# Redesigning a minibinder for flavodoxin

The target is flavodoxin from Bacteroidales.

Target sequence: MNKTAIIYTSKHGTTEKVARLVAQKSEGKIALMSLEQNSNNDIDTFDIIILGTPIYAGTPRKAMTNFCKMNQEKLLEKTIGLFICGMEPGLDIRNKQIINAYSEPLRQHARTATFLGGEFLFDEMNFFERLIVKKISKATSSISSIEYSAIEKFAKEIKI

Starting binder: RSIVEELKEEVRRGGISDADKRKYVRMLSIVEEEARAAGAGPGRLNEALMKAAYLSNEVDSEAQLRAKLREFLAQ

A model of the two together, with the target as the first chain:
Amino acid sequence: MNKTAIIYTSKHGTTEKVARLVAQKSEGKIALMSLEQNSNNDIDTFDIIILGTPIYAGTPRKAMTNFCKMNQEKLLEKTIGLFICGMEPGLDIRNKQIINAYSEPLRQHARTATFLGGEFLFDEMNFFERLIVKKISKATSSISSIEYSAIEKFAKEIKI
Amino acid sequence: RSIVEELKEEVRRGGISDADKRKYVRMLSIVEEEARAAGAGPGRLNEALMKAAYLSNEVDSEAQLRAKLREFLAQ
Repeated sequence: MNKTAIIYTSKHGTTEKVARLVAQKSEGKIALMSLEQNSNNDIDTFDIIILGTPIYAGTPRKAMTNFCKMNQEKLLEKTIGLFICGMEPGLDIRNKQIINAYSEPLRQHARTATFLGGEFLFDEMNFFERLIVKKISKATSSISSIEYSAIEKFAKEIKI
Repeated sequence: RSIVEELKEEVRRGGISDADKRKYVRMLSIVEEEARAAGAGPGRLNEALMKAAYLSNEVDSEAQLRAKLREFLAQ
């Protein structure tokens, strides 16, 4: 049985929720590792590594970028799945966001790199975040657009 | 009226402290100044506003906010 870790960043909780949904597609144990909460992100014992980050204004969280940069050689020796979370409806822009989030060597190596949807959780935002996000997105209440069928396909393509 | 001025008015009407109102109005001014300096159109201005929203509890100074916005806008 292959040992799998999902390594993720999350600000408002949605990327963590998606990581847990991906883990639920496996009958085996999946290690869930938050880059914000873990001081030791050693990946040596895992065969399969799944990486996930939210996209804010077209860019990933810095913790994920730094992790991938520091561990690129090791990651290229593993079976890799890549995902991003966000609210972008357009497929072309989603692809640009994936390209911006993960390096070309990592994307070429990965079994799949995909967009799994996202949420606007206004109760998890401060006043300023809510004001600006509501104004620009034109949303009046919290929205969940997690792509559950894409999560299922993602897990199958990685064989977890 | 510009999206930045609309947002400033909403901040001023908000149910938050006067200190927070001053902080957020100033942050909006900084976004507008940096976007203008970068030659940003309306779409890019909206992206800069979203970036500032997500930075609002992560920056400790106006200088830090400007630096992160300049880095973002230079892409």

Every structure and binding outcome here is a computed prediction, with nothing measured.

## L to D at position 7, Y to R at position 24

Q: Is this pair of replacements harmful or helpful?

A: Very harmful, the prediction suggests. In the starting binder, L7 on helix 1 rests against the target's L131, I132 and K135, while Y24 on helix 2 meets the target's F127 and F128. With both replaced, no reliable bound arrangement emerges. Charges probably suit this greasy patch poorly, though neither replacement can be blamed alone.

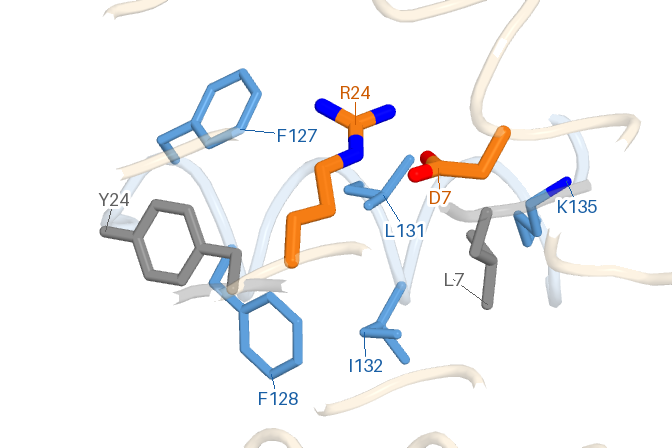
L to D at position 7 and Y to R at position 24, with old side chains gray, new ones orange, and target F127, F128, L131, I132 and K135 blue. Here and below, any dashes link polar atoms that lie close in one sampled model; some don't hold up in repeat predictions, and the text doesn't count them.

## N to D at position 57

Q: Would this replacement make the complex more or less stable?

A: More stable, by prediction, so this candidate becomes the current lead. The binder's loop residue N57 only grazes target K11 and N126, whereas D57 forms a salt bridge with K11. That attraction seems to outweigh sitting near the target's negative E129 and losing binder E58's bridge to K11.

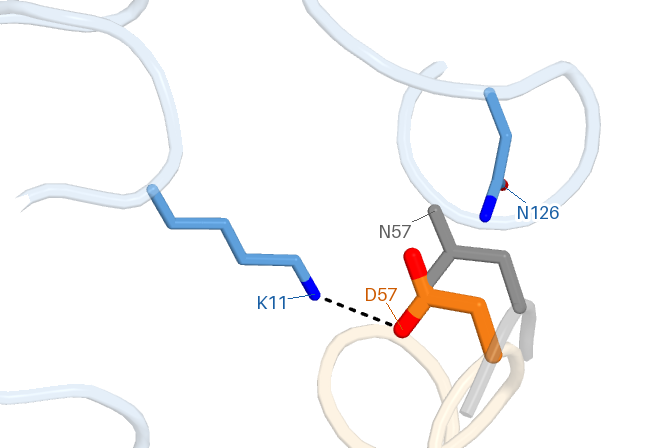
N to D at position 57, beside target K11 and N126.

## E to D at position 10

Q: Should this candidate bind worse than the current lead?

A: No, it is expected to bind about equally, and the lead stands. Either acid on helix 1 touches target L131 and pairs with target K135, so the shorter reach appears sufficient.

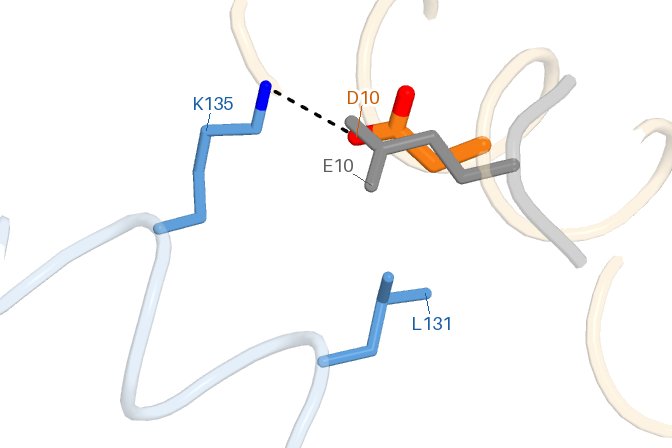
E to D at position 10, with target L131 and K135.

## A to V at position 53

Q: What does this replacement do to the interaction?

A: It loosens the predicted interaction and is dropped. Like alanine, valine on helix 3 sits against target E129 and I132, but its neighbours suffer. Binder Y54 loses its backbone hydrogen bond to target K11 and its contact with H12, and binder S56 loses its hydrogen bond to target N126. The branched side chain may wedge the helix away.

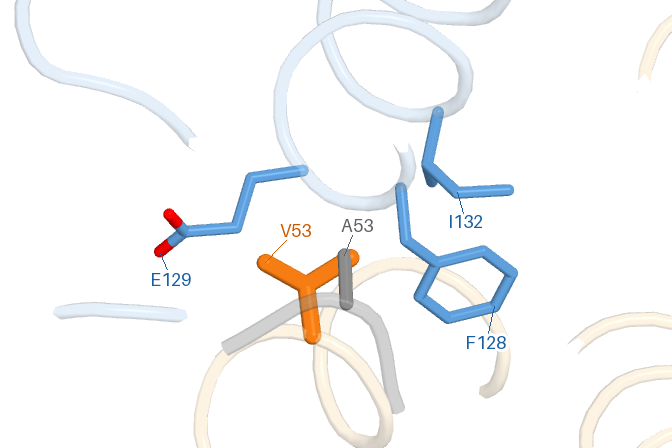
A to V at position 53, near target F128, E129 and I132.

## K to F at position 51, A to G at position 53

Q: True or false: this pair changes binding very little.

A: False. Predicted binding improves, and both replacements join the lead. Binder K51 touches target A57 and hydrogen-bonds to T59, while F51 lies against T59 instead. Binder G53 only skims target E129 and I132, where alanine made firm contact.

Elsewhere, binder I3, M50 and Y54 gain contacts with target I136, I132 and K11 respectively, and binder D57 is no longer close to E129's like charge. Helix 3 may settle more comfortably, but the credit cannot be divided between the replacements.

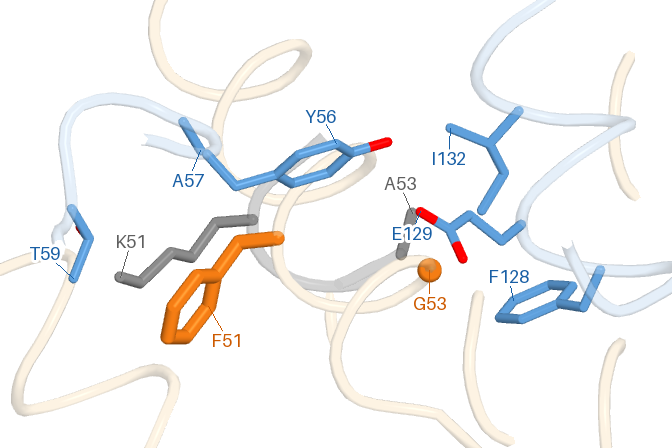
K to F at position 51 and A to G at position 53, among target Y56, A57, T59, F128, E129 and I132.

## E to D at position 58

Q: How does this replacement alter recognition of the target?

A: Modelled recognition worsens, so E58 stays. This binder loop glutamate forms salt bridges with target K11 and R61 in the current lead. Aspartate scarcely reaches K11, and binder D57 loses its own bridge while gaining a hydrogen bond to target N126. With charge unchanged, length is the likely explanation.

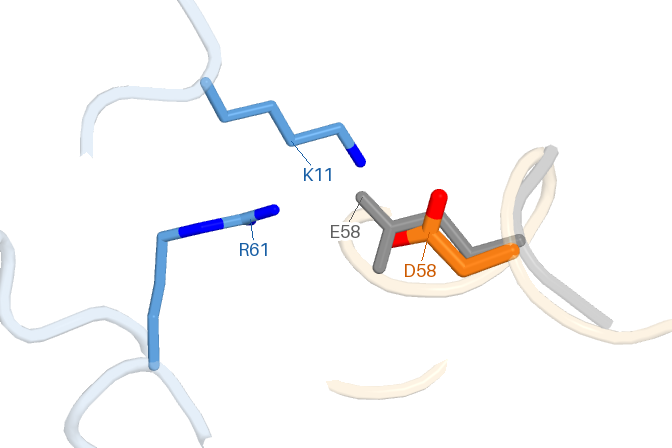
E to D at position 58, with target K11 and R61.

## L to I at position 28

Q: Does this replacement help or harm?

A: Neither, according to the prediction, and leucine stays. Both isomers on helix 2 meet target F128. Binder I3 loses contact with target I136 at little apparent cost.

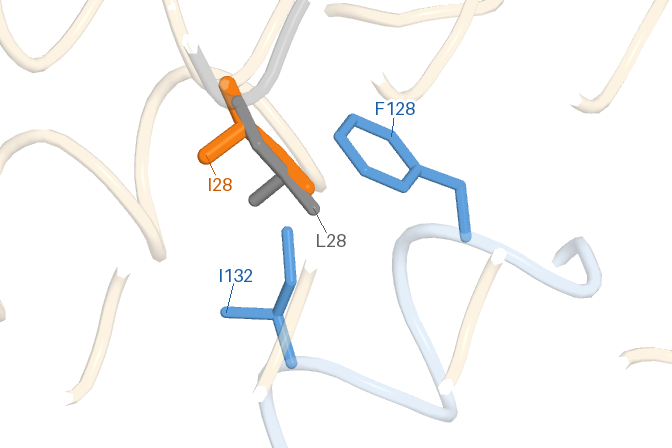
L to I at position 28, beside target F128 and I132.

## E to Q at position 47

Q: With this replacement, would the complex gain or lose stability?

A: Computed stability is about equal, so the lead is unchanged. Charged or neutral, this helix 3 side chain merely brushes target A57.

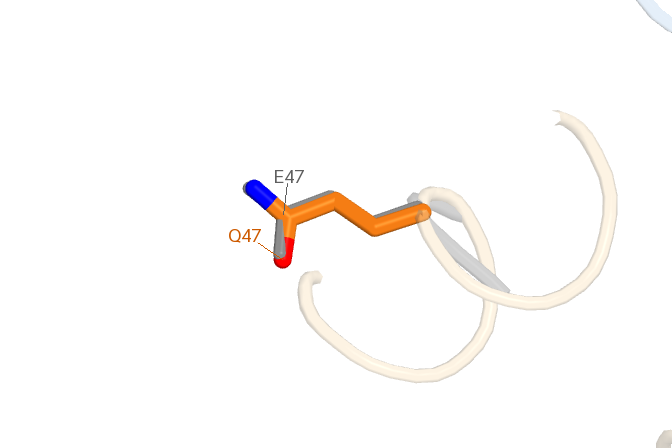
E to Q at position 47, with no target residue close enough to draw.

## E to Q at position 47, D to E at position 60

Q: Should we expect weaker binding from this pair?

A: No, predicted binding roughly matches the lead, and neither is kept. Binder position 47 still only grazes target A57, and neither acid at loop position 60 makes a lasting target contact.

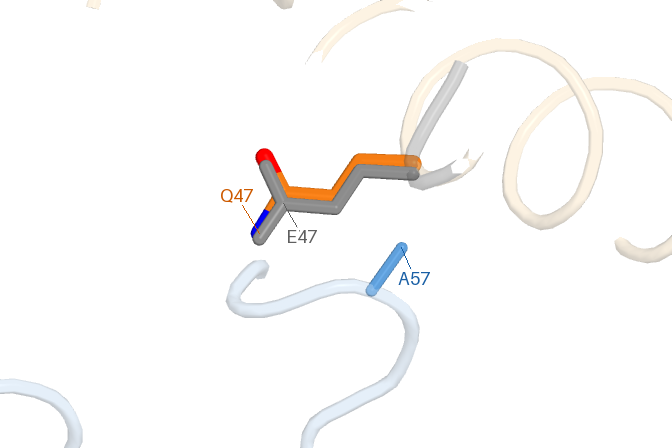
E to Q at position 47, with target A57.

## L to E at position 28, D to Q at position 57

Q: What happens to the interaction with these two replacements?

A: It is predicted to loosen greatly, and both are discarded. Binder E28 hardly meets target F128, which leucine rested against, and binder Q57 gives up the salt bridge to target K11. The binder shifts, rearranging helix 1's contacts and separating its E6 from target K135. Both the hydrophobic and the electrostatic loss plausibly contribute.

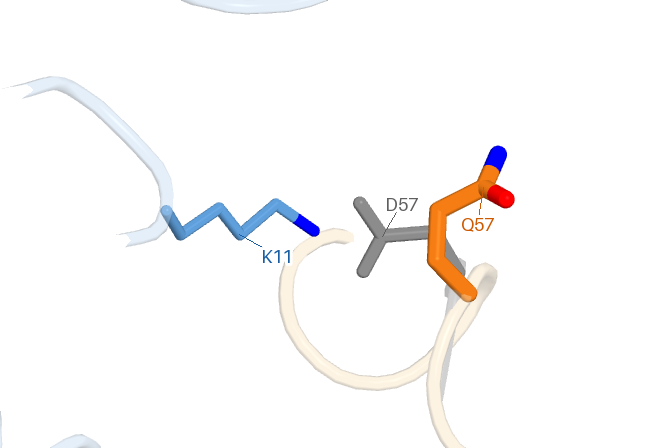
D to Q at position 57 near target K11, with the old binder laid onto the new pose.

## L to Y at position 7, G to Y at position 53

Q: True or false: this candidate binds much like the current lead.

A: False. Predicted binding deteriorates sharply, and the lead stands. Binder Y7 retains leucine's partners, target L131, I132 and K135. Binder Y53 presses on target N126, F128 and E129, which glycine only skimmed, and hydrogen-bonds to N126. Meanwhile, binder I3 and E6 lose packing against target K135, and I3 also leaves target I136.

Bulk at position 53 may lever other contacts apart, which fits the valine result, although Y7 could share the blame.

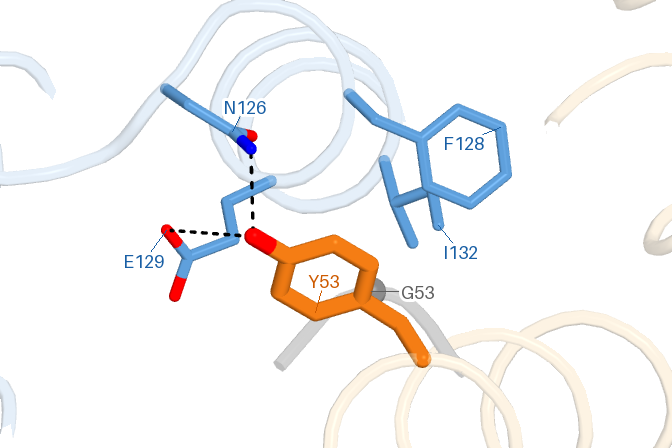
G to Y at position 53, among target N126, F128, E129 and I132.

## F to L at position 72

Q: How does recognition respond to this replacement?

A: It is essentially unchanged in the prediction, so leucine is not adopted. Either side chain on helix 4 rests on target A57, suggesting that the ring is dispensable. Binder E71 loses a salt bridge to target K62 without evident penalty.

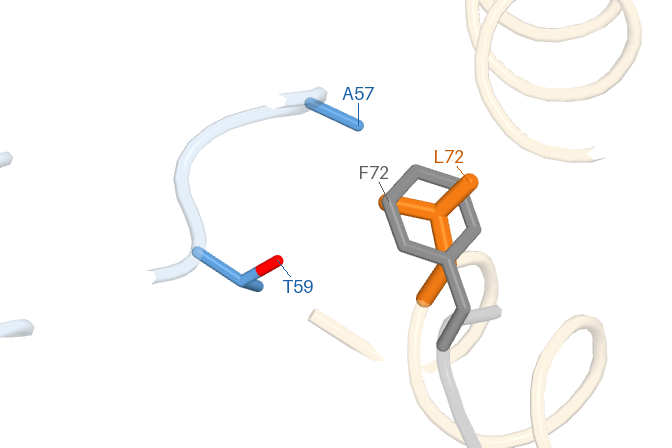
F to L at position 72, beside target A57 and T59.

## E to K at position 6

Q: Is this charge reversal harmful or helpful?

A: Apparently neither: predicted binding holds, and the lead keeps E6. That helix 1 glutamate forms a salt bridge with target K135, whereas lysine finds no steady partner. The contacts do not explain this tolerance, though binder E10 also pairs with K135.

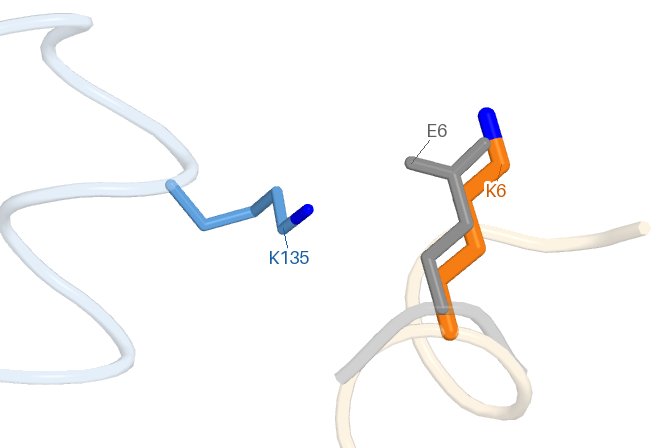
E to K at position 6, with target K135.

## Y to L at position 54

Q: Would the complex be more or less stable with leucine here?

A: About equally stable, as modelled, and tyrosine stays. Leucine on helix 3 keeps the backbone hydrogen bond to target K11 and contacts with K11 and Y56. It gives up target H12, R61 and E129, and binder F51 leaves target T59. The retained contacts may be the more important ones.

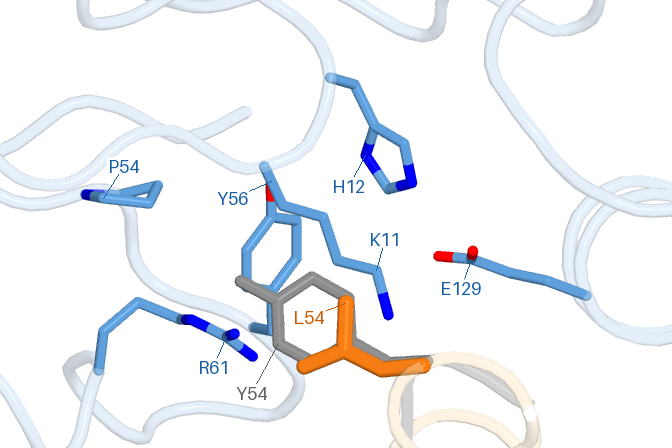
Y to L at position 54, among target K11, H12, Y56, R61 and E129.

## L to V at position 28

Q: Should this candidate bind less well than the current lead?

A: No, it is predicted to bind similarly, and the lead stands. Valine still reaches target F128, although binder I3 and E6 lose some packing. Hydrophobic character seems to matter more here than exact shape.

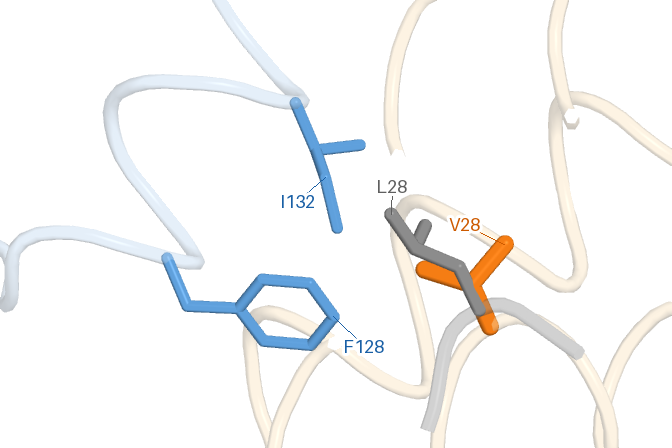
L to V at position 28, near target F128 and I132.

## F to Q at position 72

Q: What does glutamine here do to the interaction?

A: It tightens the predicted interaction and joins the lead. Binder Q72 keeps phenylalanine's contact with target A57 and adds a hydrogen bond to that residue's backbone. Binder E71's bridge to target K62 disappears, as it did with leucine. Since leucine brought no gain, the new hydrogen bond is the likely benefit.

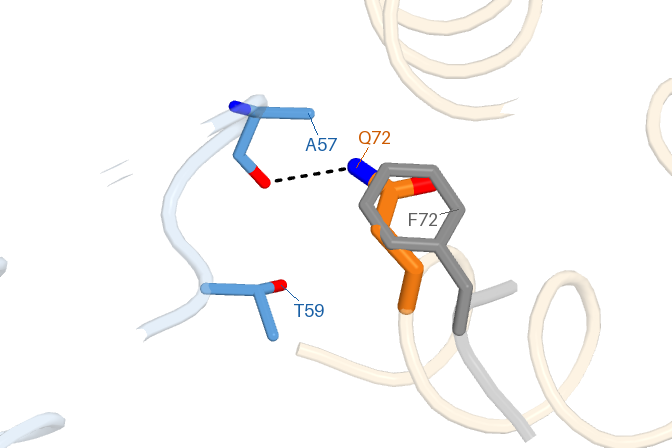
F to Q at position 72, beside target A57 and T59.

## The final design

The best design carries K to F at position 51, A to G at position 53, N to D at position 57 and F to Q at position 72. It is predicted to bind far better than the start, with a confidently modelled interface.

Final binder: RSIVEELKEEVRRGGISDADKRKYVRMLSIVEEEARAAGAGPGRLNEALMFAGYLSDEVDSEAQLRAKLREQLAQ

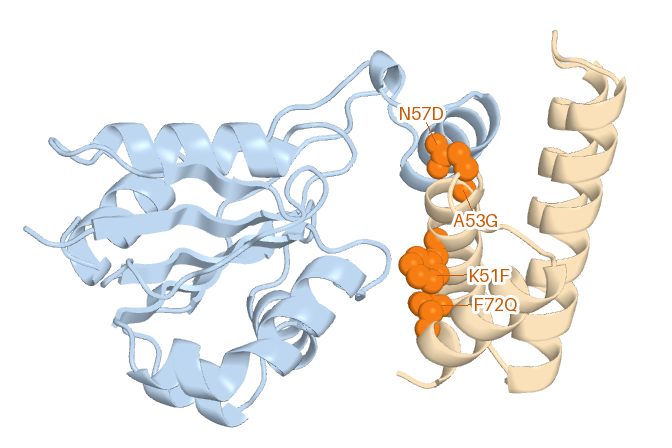
The whole final complex, with the target pale blue, the binder pale orange and side chains that differ from the start as orange spheres.

## What this target wants

The predictions favor hydrophobic cover for the target's F127, F128, L131, I132 and I136, supplied by binder residues including L7, Y24, L28 and M50. Position 28 accepts leucine, isoleucine or valine.

Near the target's K11 and R61, they favor acids on the binder: aspartate at 57 and the longer glutamate at 58. Binder position 54 takes tyrosine or leucine, while 53 does best small, with glycine succeeding alongside F51. At 72, they favor glutamine, which can hydrogen-bond to the backbone of target A57.

They argue against bulk at binder position 53, shortening at 58 and, on the evidence of paired replacements only, charges at 7, 24 or 28.